A nanobody against a Streptomyces DUF4873 domain-containing protein

The target, a DUF4873 domain-containing protein from Streptomyces: MTTYDGPATAIVRDAEYPVTADLAITTDGGLQEWHGTITAESEEAAWAIFNDNDTKLRIDDHRSGNFIAGTFNADTAELRIQGSGPAPFGG

The starting nanobody, numbered sequentially along its chain: EVQLVESGGGVVQPGGSLRLSCAASGSDIIFDQMAWYRQAPGKQRELVALINIDESTSSADSVKGRFTISRVNAKDTVYLQMNSLRPEDTALYYCYMVRELNGRFLPYWGQGTLVTVSS

The predicted pose of the binder on its target:
């Protein structure tokens, strides 16, 4: 199981939000998927990430991937995310 | 198949209150995030409020202090209590449910219930 646990940046159109990521790559039906949790610094940041569909997760200067946020916990600022396309880690 | 049916919309004067209900059929909602969205004429659909499985909630700044989302899992029903209604709250209100399965999100939408706030 390939995972990433560490800092990242959520890019929402032109805005950037620092997050802590806990991500995994799984194979389901022969397809590779990535998913997990990102934690924003505030409820306001998490709301901004959740409420937009043009979102990318940047791991470092060379690695980023598109994602969607499916759920959002207001008390913890945690978002459950599903990657859209290649994983930005594990390569 | 999961179906969501909203009710409770209507015409109300400014300052009034309404309670919207969303009844789910075809599954227990205890494991799902629930939300209300709205769409006013000429505007994009926007998130109004959400409630998680642990019952934590979040709401748009425009409705904070006025709208309260709640859930009664035993009835498979989510509610939106709308107080201090304003003309700008006029919209079609949609119930939304999302289920997570193995890191994938399965969204479900209701048909909507119309709220009109007018003198």
């Amino acid at each position: 199981m390939t995972t990433y646990d560490g800092p990242a940046t959520a890019i929402v159109r032109d805005a950037e939000y620092p997050v802590t990521a806990d991500l995994a790559i799984t194979t389901d039906g022969g397809l590779q998927e990535w998913h997990g949790t990102i934690t924003a610094e505030s409820e306001e940041a998490a709301w901004a990430i959740f409420n937009d569909n043009d979102t990318k997760l940047r791991i470092d200067d060379h690695r980023s991937g598109n994602f969607i946020a499916g759920t959002f916990n207001a008390d913890t600022a945690e978002l459950r995310i599903q990657g859209s396309g290649p994983a930005p880690f594990g390569g | 198949e999961v179906q969501l049916v909203e009710s409770g919309g209507g015409v109300v004067q400014p300052g009034g209150s309404l309670r919207l209900s969303c009844a789910a059929s075809g599954s227990d909602i205890i494991f799902d995030q629930m939300a209300w969205y709205r769409q006013a004429p000429g505007k994009q659909r926007e998130l109004v409020a959400l409630i998680n499985i642990d019952e934590s909630t979040s709401s748009a700044d425009s409705v904070k202090g006025r709208f309260t989302i709640s859930r009664v899992n035993a009835k498979d029903t989510v509610y939106l209590q709308m107080n201090s209604l304003r003309p700008e709250d006029t919209a079609l209100y949609y119930c939304y449910m999302v289920r997570e399965l193995n890191g994938r999100f399965l969204p479900y939408w209701g048909q909507g219930t119309l709220v009109t706030v007018s003198s």

All structures and binding effects here come from computation rather than measurement.

1. The binder bearing methionine in place of Leu50 is predicted to underperform the parent sequence. This CDR2 leucine rests against the target's Phe50 and Phe72, and with methionine the complex cannot be placed reliably. Both are hydrophobic, so leucine's compact, branched shape probably matters.

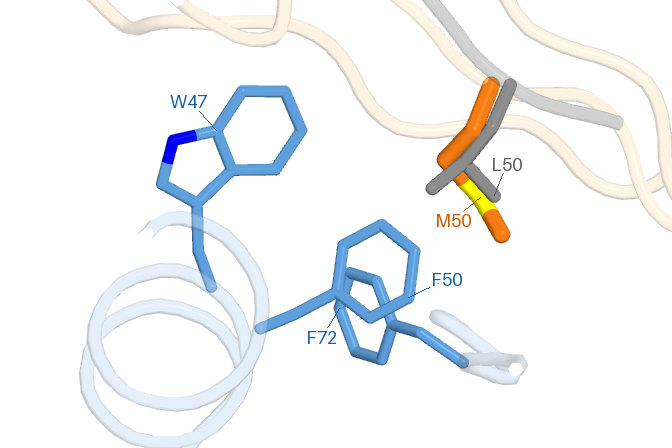
Methionine in place of Leu50 near target Trp47, Phe50 and Phe72, with the old side chain gray, the new one orange and target residues blue. In every panel, a dashed line is a polar contact in that particular model; some don't hold up in repeat predictions, and the text doesn't count them.

2. The predicted effect of aspartate in place of Leu50, together with lysine in place of Ser58, is much weaker binding. Ser58, also in CDR2, hydrogen-bonds to the target's Glu43 and touches its Trp47 and Phe72. No dependable pose emerges. Charges plausibly suit this aromatic patch poorly, but we cannot separate the swaps.

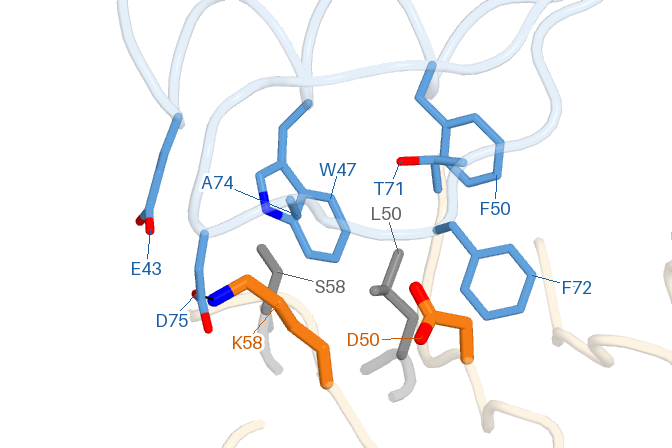
Aspartate in place of Leu50 and lysine in place of Ser58, near target Glu43, Trp47, Phe50 and Phe72.

3. If leucine is introduced in place of Ser58, the predicted verdict is severe impairment. The binding geometry becomes uncertain. Leucine should suit aromatic neighbours chemically, so it may simply be too large for the space beside the target's Trp47 and Phe72.

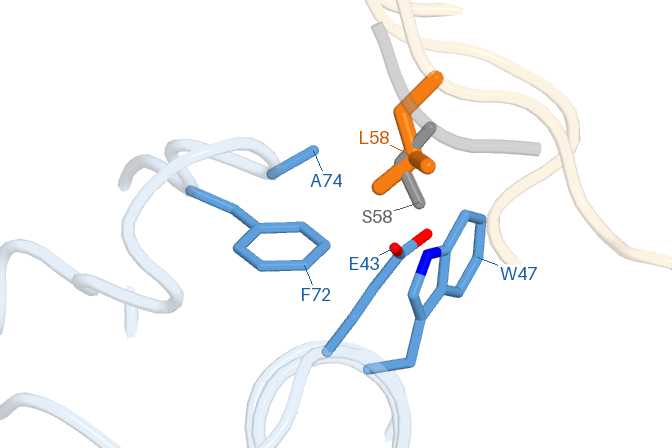
Leucine in place of Ser58, near target Glu43, Trp47 and Phe72.

4. Next comes arginine in place of Phe105, which falls far below the parent sequence in predicted binding. This CDR3 ring lies across the target's strand residues Gly70, Arg80, Ile81 and Gln82. Arginine yields no trustworthy pose, perhaps because it removes the ring and brings positive charge near Arg80.

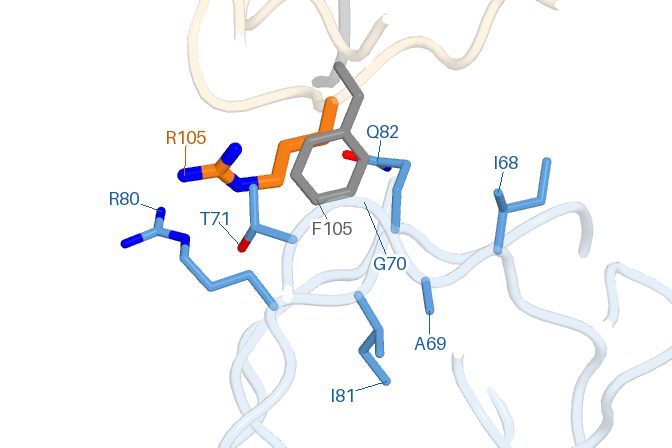
Arginine in place of Phe105, near target Gly70, Arg80, Ile81 and Gln82.

5. The binder bearing asparagine in place of Phe105 is expected to do far worse than the parent sequence. Again the pose is unresolved. Asparagine is neutral, so repulsion cannot be the whole story; losing the broad, flat ring is the likelier common cause.

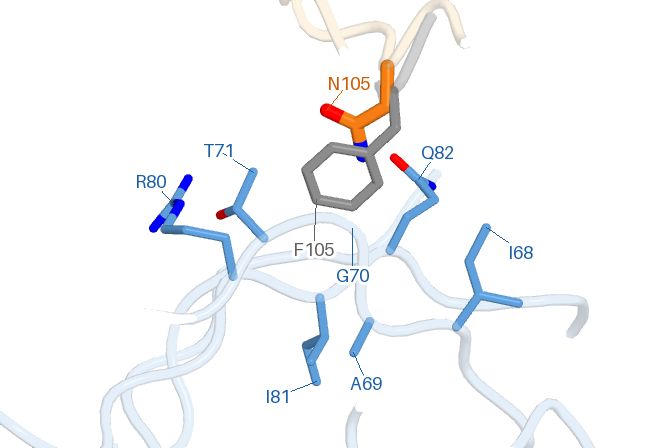
Asparagine in place of Phe105, laid onto the parent's pose near target Gly70, Arg80, Ile81 and Gln82.

6. With asparagine in place of Val98, binding is predicted to get much weaker. This CDR3 valine only grazes the target's Gly70 and Thr71, yet the variant has no convincing docked position. Such light contact explains little; valine may help support the loop.

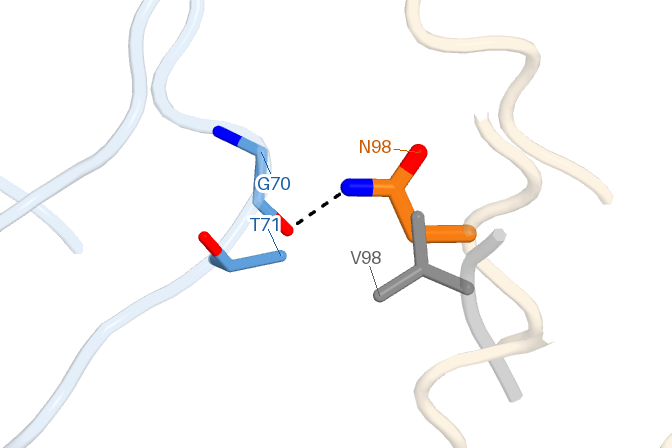
Asparagine in place of Val98, near target Gly70 and Thr71.

7. If we put alanine in place of Ser58, the computed verdict is improvement. Alanine gives up the hydrogen bond to the target's Glu43 but stays against Trp47 and Phe72, while the binder's framework Leu47 gains contact with target Asn51. Given the leucine result, this spot seems to favor something both small and nonpolar. This variant becomes the parent sequence.

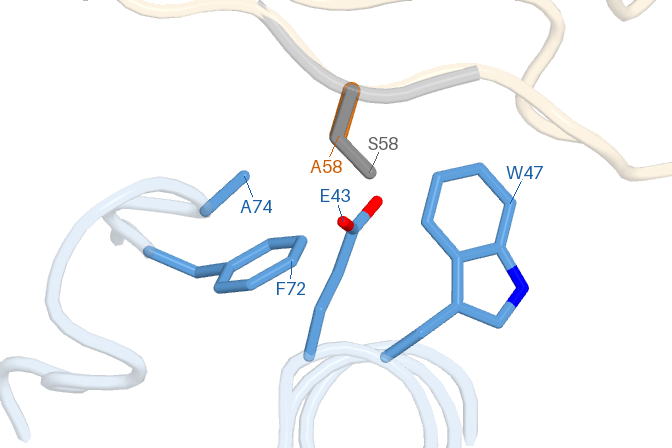
Alanine in place of Ser58, near target Glu43, Trp47 and Phe72.

8. Here is the binder carrying threonine in place of Gln33, which underperforms the parent sequence in predicted binding. This CDR1 glutamine touches the target's Thr71 and hydrogen-bonds to its Phe72 backbone; threonine bonds to the Gly70 backbone instead. Binder Leu47 gains a backbone hydrogen bond to target Asn51, but binder Asp54 and Ser56 lose their hold around target Asn73 and Asp75. The shorter side chain apparently shifts the whole fit.

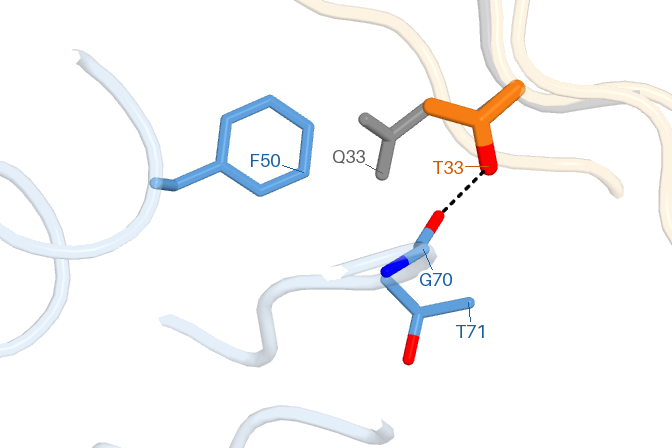
Threonine in place of Gln33, with the old binder laid onto the new pose, near target Phe50, Gly70 and Thr71.

9. The binder bearing glutamate in place of Asp54 is predicted to outperform the parent sequence. Either acid at this CDR2 position hydrogen-bonds to the target's Asn73. Now, though, binder Ser56 gains hydrogen bonds to the target's Ala74 backbone and to Asp75, while binder Asn52 loses its bond to the Phe72 backbone. The extra reach may let CDR2 settle better against that loop. We carry this swap forward.

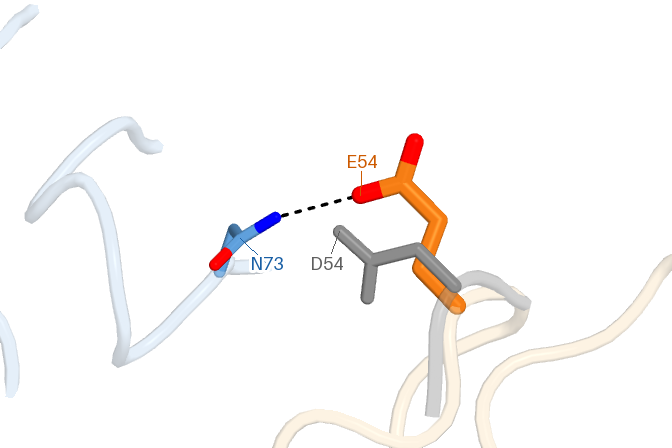
Glutamate in place of Asp54, near target Asn73.

10. The expected effect of phenylalanine in place of Ser56 is far weaker binding. This CDR2 serine hydrogen-bonds along the target's Asn73, Ala74 and Asp75, whereas phenylalanine merely leans on Asp75. A bulky ring without a hydroxyl seems a poor partner for this polar stretch.

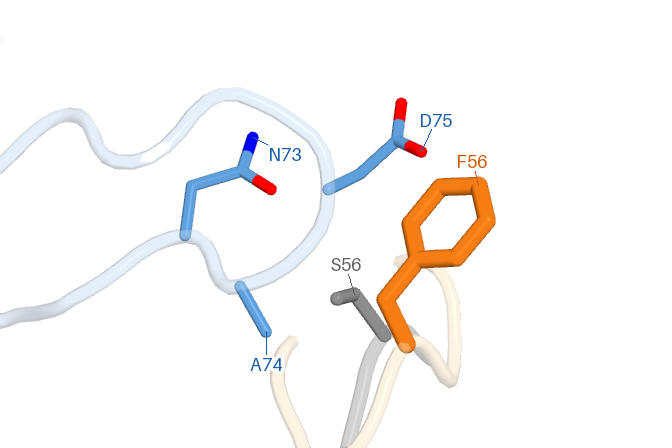
Phenylalanine in place of Ser56, near target Asn73, Ala74 and Asp75.

11. If methionine goes in place of Phe105, the predicted verdict is a large impairment. Methionine still touches the target's Gly70, Arg80 and Ile81, and its backbone hydrogen-bonds to Gln82. Binder Val98 gains contact with target Thr71, but binder Ser56 loses its bonds to Asn73 and Ala74. Hydrophobicity alone apparently cannot replace the ring.

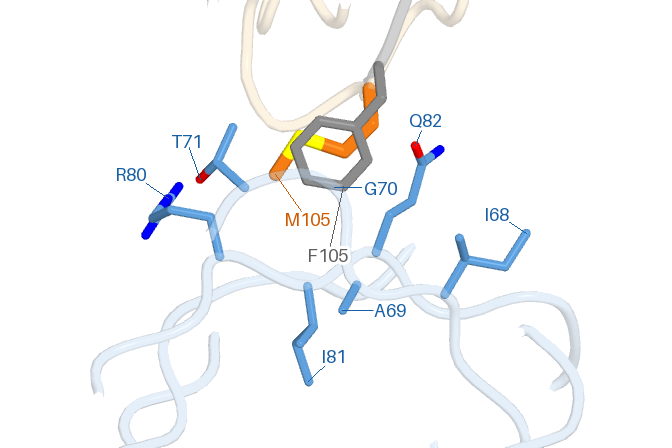
Methionine in place of Phe105, near target Gly70, Arg80, Ile81 and Gln82.

12. Now take phenylalanine in place of Leu50, which trails the parent sequence badly in modelled binding. The new ring still meets the target's Phe50 but trades Phe72 for Thr71, and binder Gln33 loses its bond to the Phe72 backbone. As with methionine, shape seems to count for more than being nonpolar.

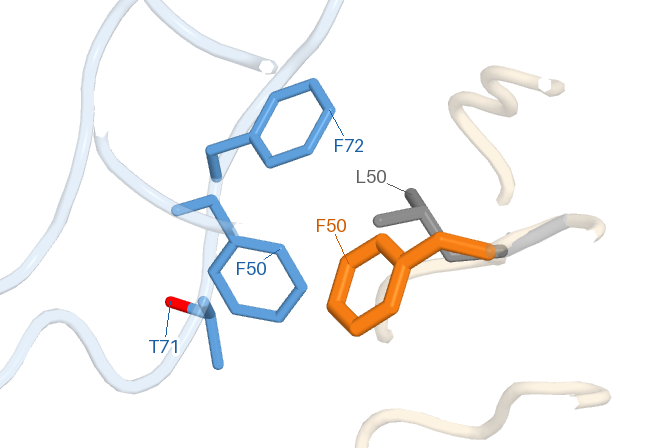
Phenylalanine in place of Leu50, near target Phe50, Thr71 and Phe72.

13. The binder bearing leucine in place of Met34 is expected to perform about like the parent sequence. Neither residue at this CDR1 position makes lasting contact with the target, which fits a neutral outcome. The parent keeps methionine.

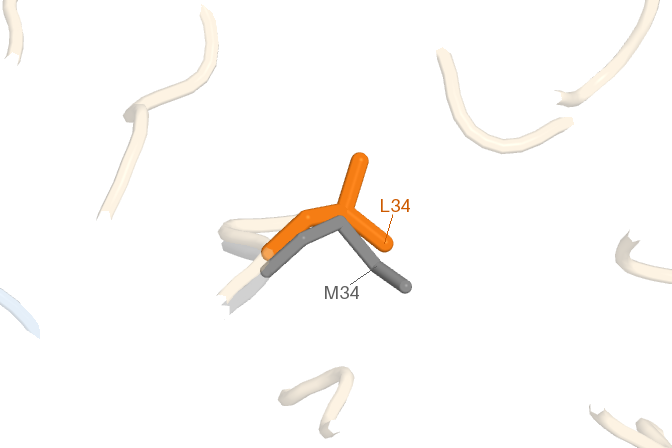
Leucine in place of Met34, with no target residue close enough to draw.

14. With glutamate in place of Phe105, computed binding gets much weaker. An acid might in principle pair with the target's Arg80, but no reliable pose forms. Positive, neutral, hydrophobic and negative replacements have all fallen short, pointing again to the ring.

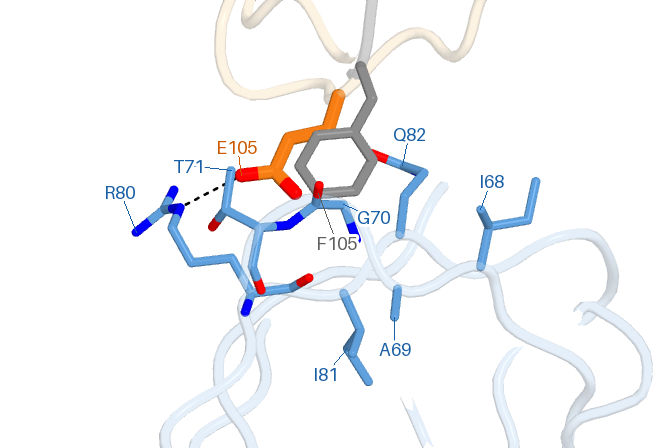
Glutamate in place of Phe105, near target Gly70, Arg80, Ile81 and Gln82.

15. If serine is introduced in place of Asn52, the computed verdict is improvement. Both residues only brush the target's Phe72 and Asn73 from CDR2. Nearby, binder Ser56 settles against target Ala74 but loses its hydrogen bonding to Asp75. These contacts do not clearly explain the gain. This variant is our new parent sequence.

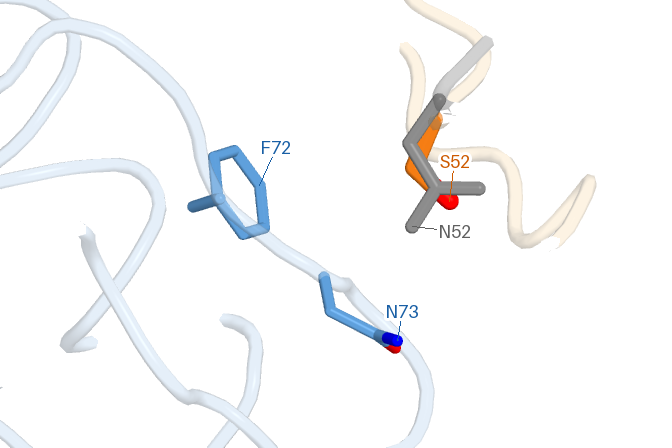
Serine in place of Asn52, near target Phe72 and Asn73.

16. Consider asparagine in place of Pro107, which roughly matches the parent sequence in predicted binding. Neither residue at this CDR3 position steadily engages the target, and added contact between binder Val98 and target Thr71 brings no evident benefit. Proline stays.

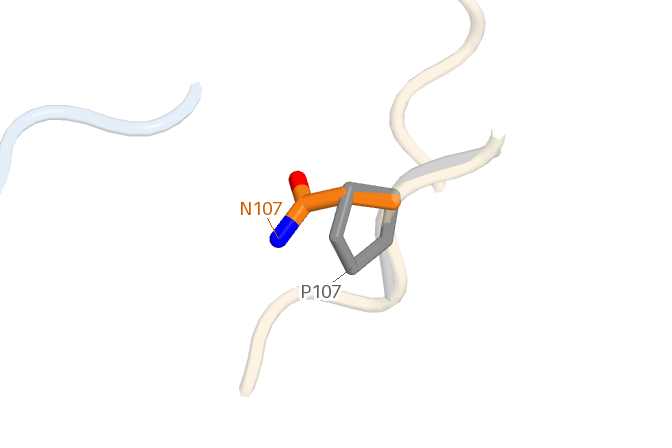
Asparagine in place of Pro107, with no target residue close enough to draw.

17. The binder bearing tyrosine in place of Phe31 and tyrosine in place of Gly103 is predicted to outperform the parent sequence. Position 31, in CDR1, makes no sustained target contact either way. In CDR3, Gly103 only skims the target's His35 and Gln82, while tyrosine lies against His35. That added ring contact could help, but neither swap is tested alone, and we keep both.

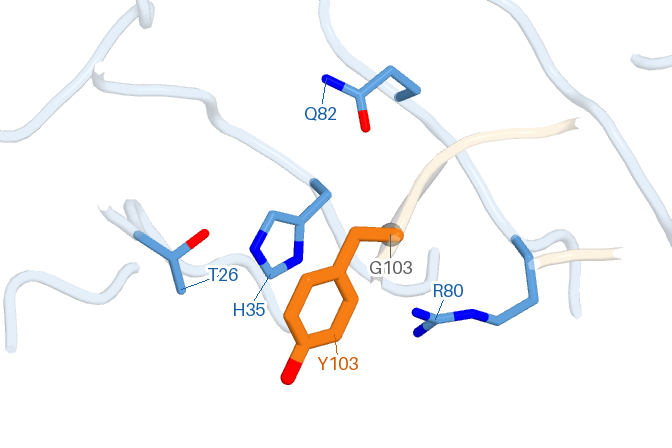
Tyrosine in place of Gly103, near target Thr26, His35, Arg80 and Gln82.

That variant is the best overall, carrying Tyr31, Ser52, Glu54, Ala58 and Tyr103. It has a confidently modelled interface and is predicted to bind far better than the starting nanobody.

Its sequence: EVQLVESGGGVVQPGGSLRLSCAASGSDIIYDQMAWYRQAPGKQRELVALISIEESTASADSVKGRFTISRVNAKDTVYLQMNSLRPEDTALYYCYMVRELNYRFLPYWGQGTLVTVSS

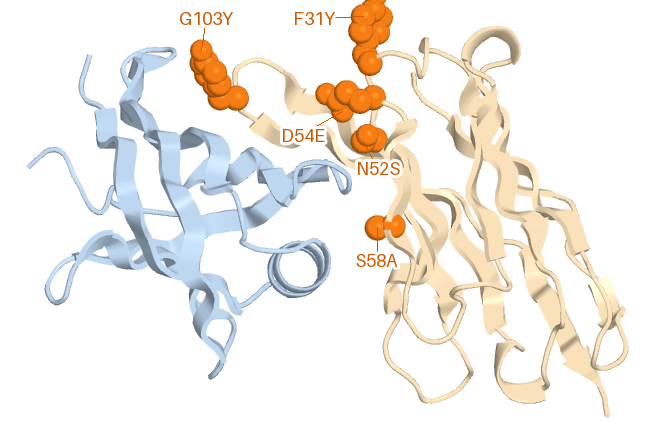
The whole final complex, with the target pale blue, the binder pale orange and side chains that differ from the start as orange spheres.

So what does this target want? Against its aromatic patch of Trp47, Phe50 and Phe72, the predictions favor a close nonpolar fit: leucine at binder position 50 and little alanine at 58, flanked by framework Leu47 and Ala60. Along the target's Phe72 to Asp75, they favor polar partners: Gln33 reaching the backbone, Glu54 meeting Asn73 and a hydroxyl at 56, with a small serine alongside at 52.

In CDR3, they favor Phe105 lying across the target's strands, and valine over asparagine at 98. The final model also sets binder Tyr103 against target His35, with salt bridges from binder Glu100 to target Arg80 and from binder Arg104 to target Asp28 and Glu33, though none of these positions is tested alone.

The predictions argue against removing the ring at 105, reshaping Leu50, shortening Gln33, or adding bulk at 56 or 58. The swaps tried at 34 and 107, away from the target, make little difference.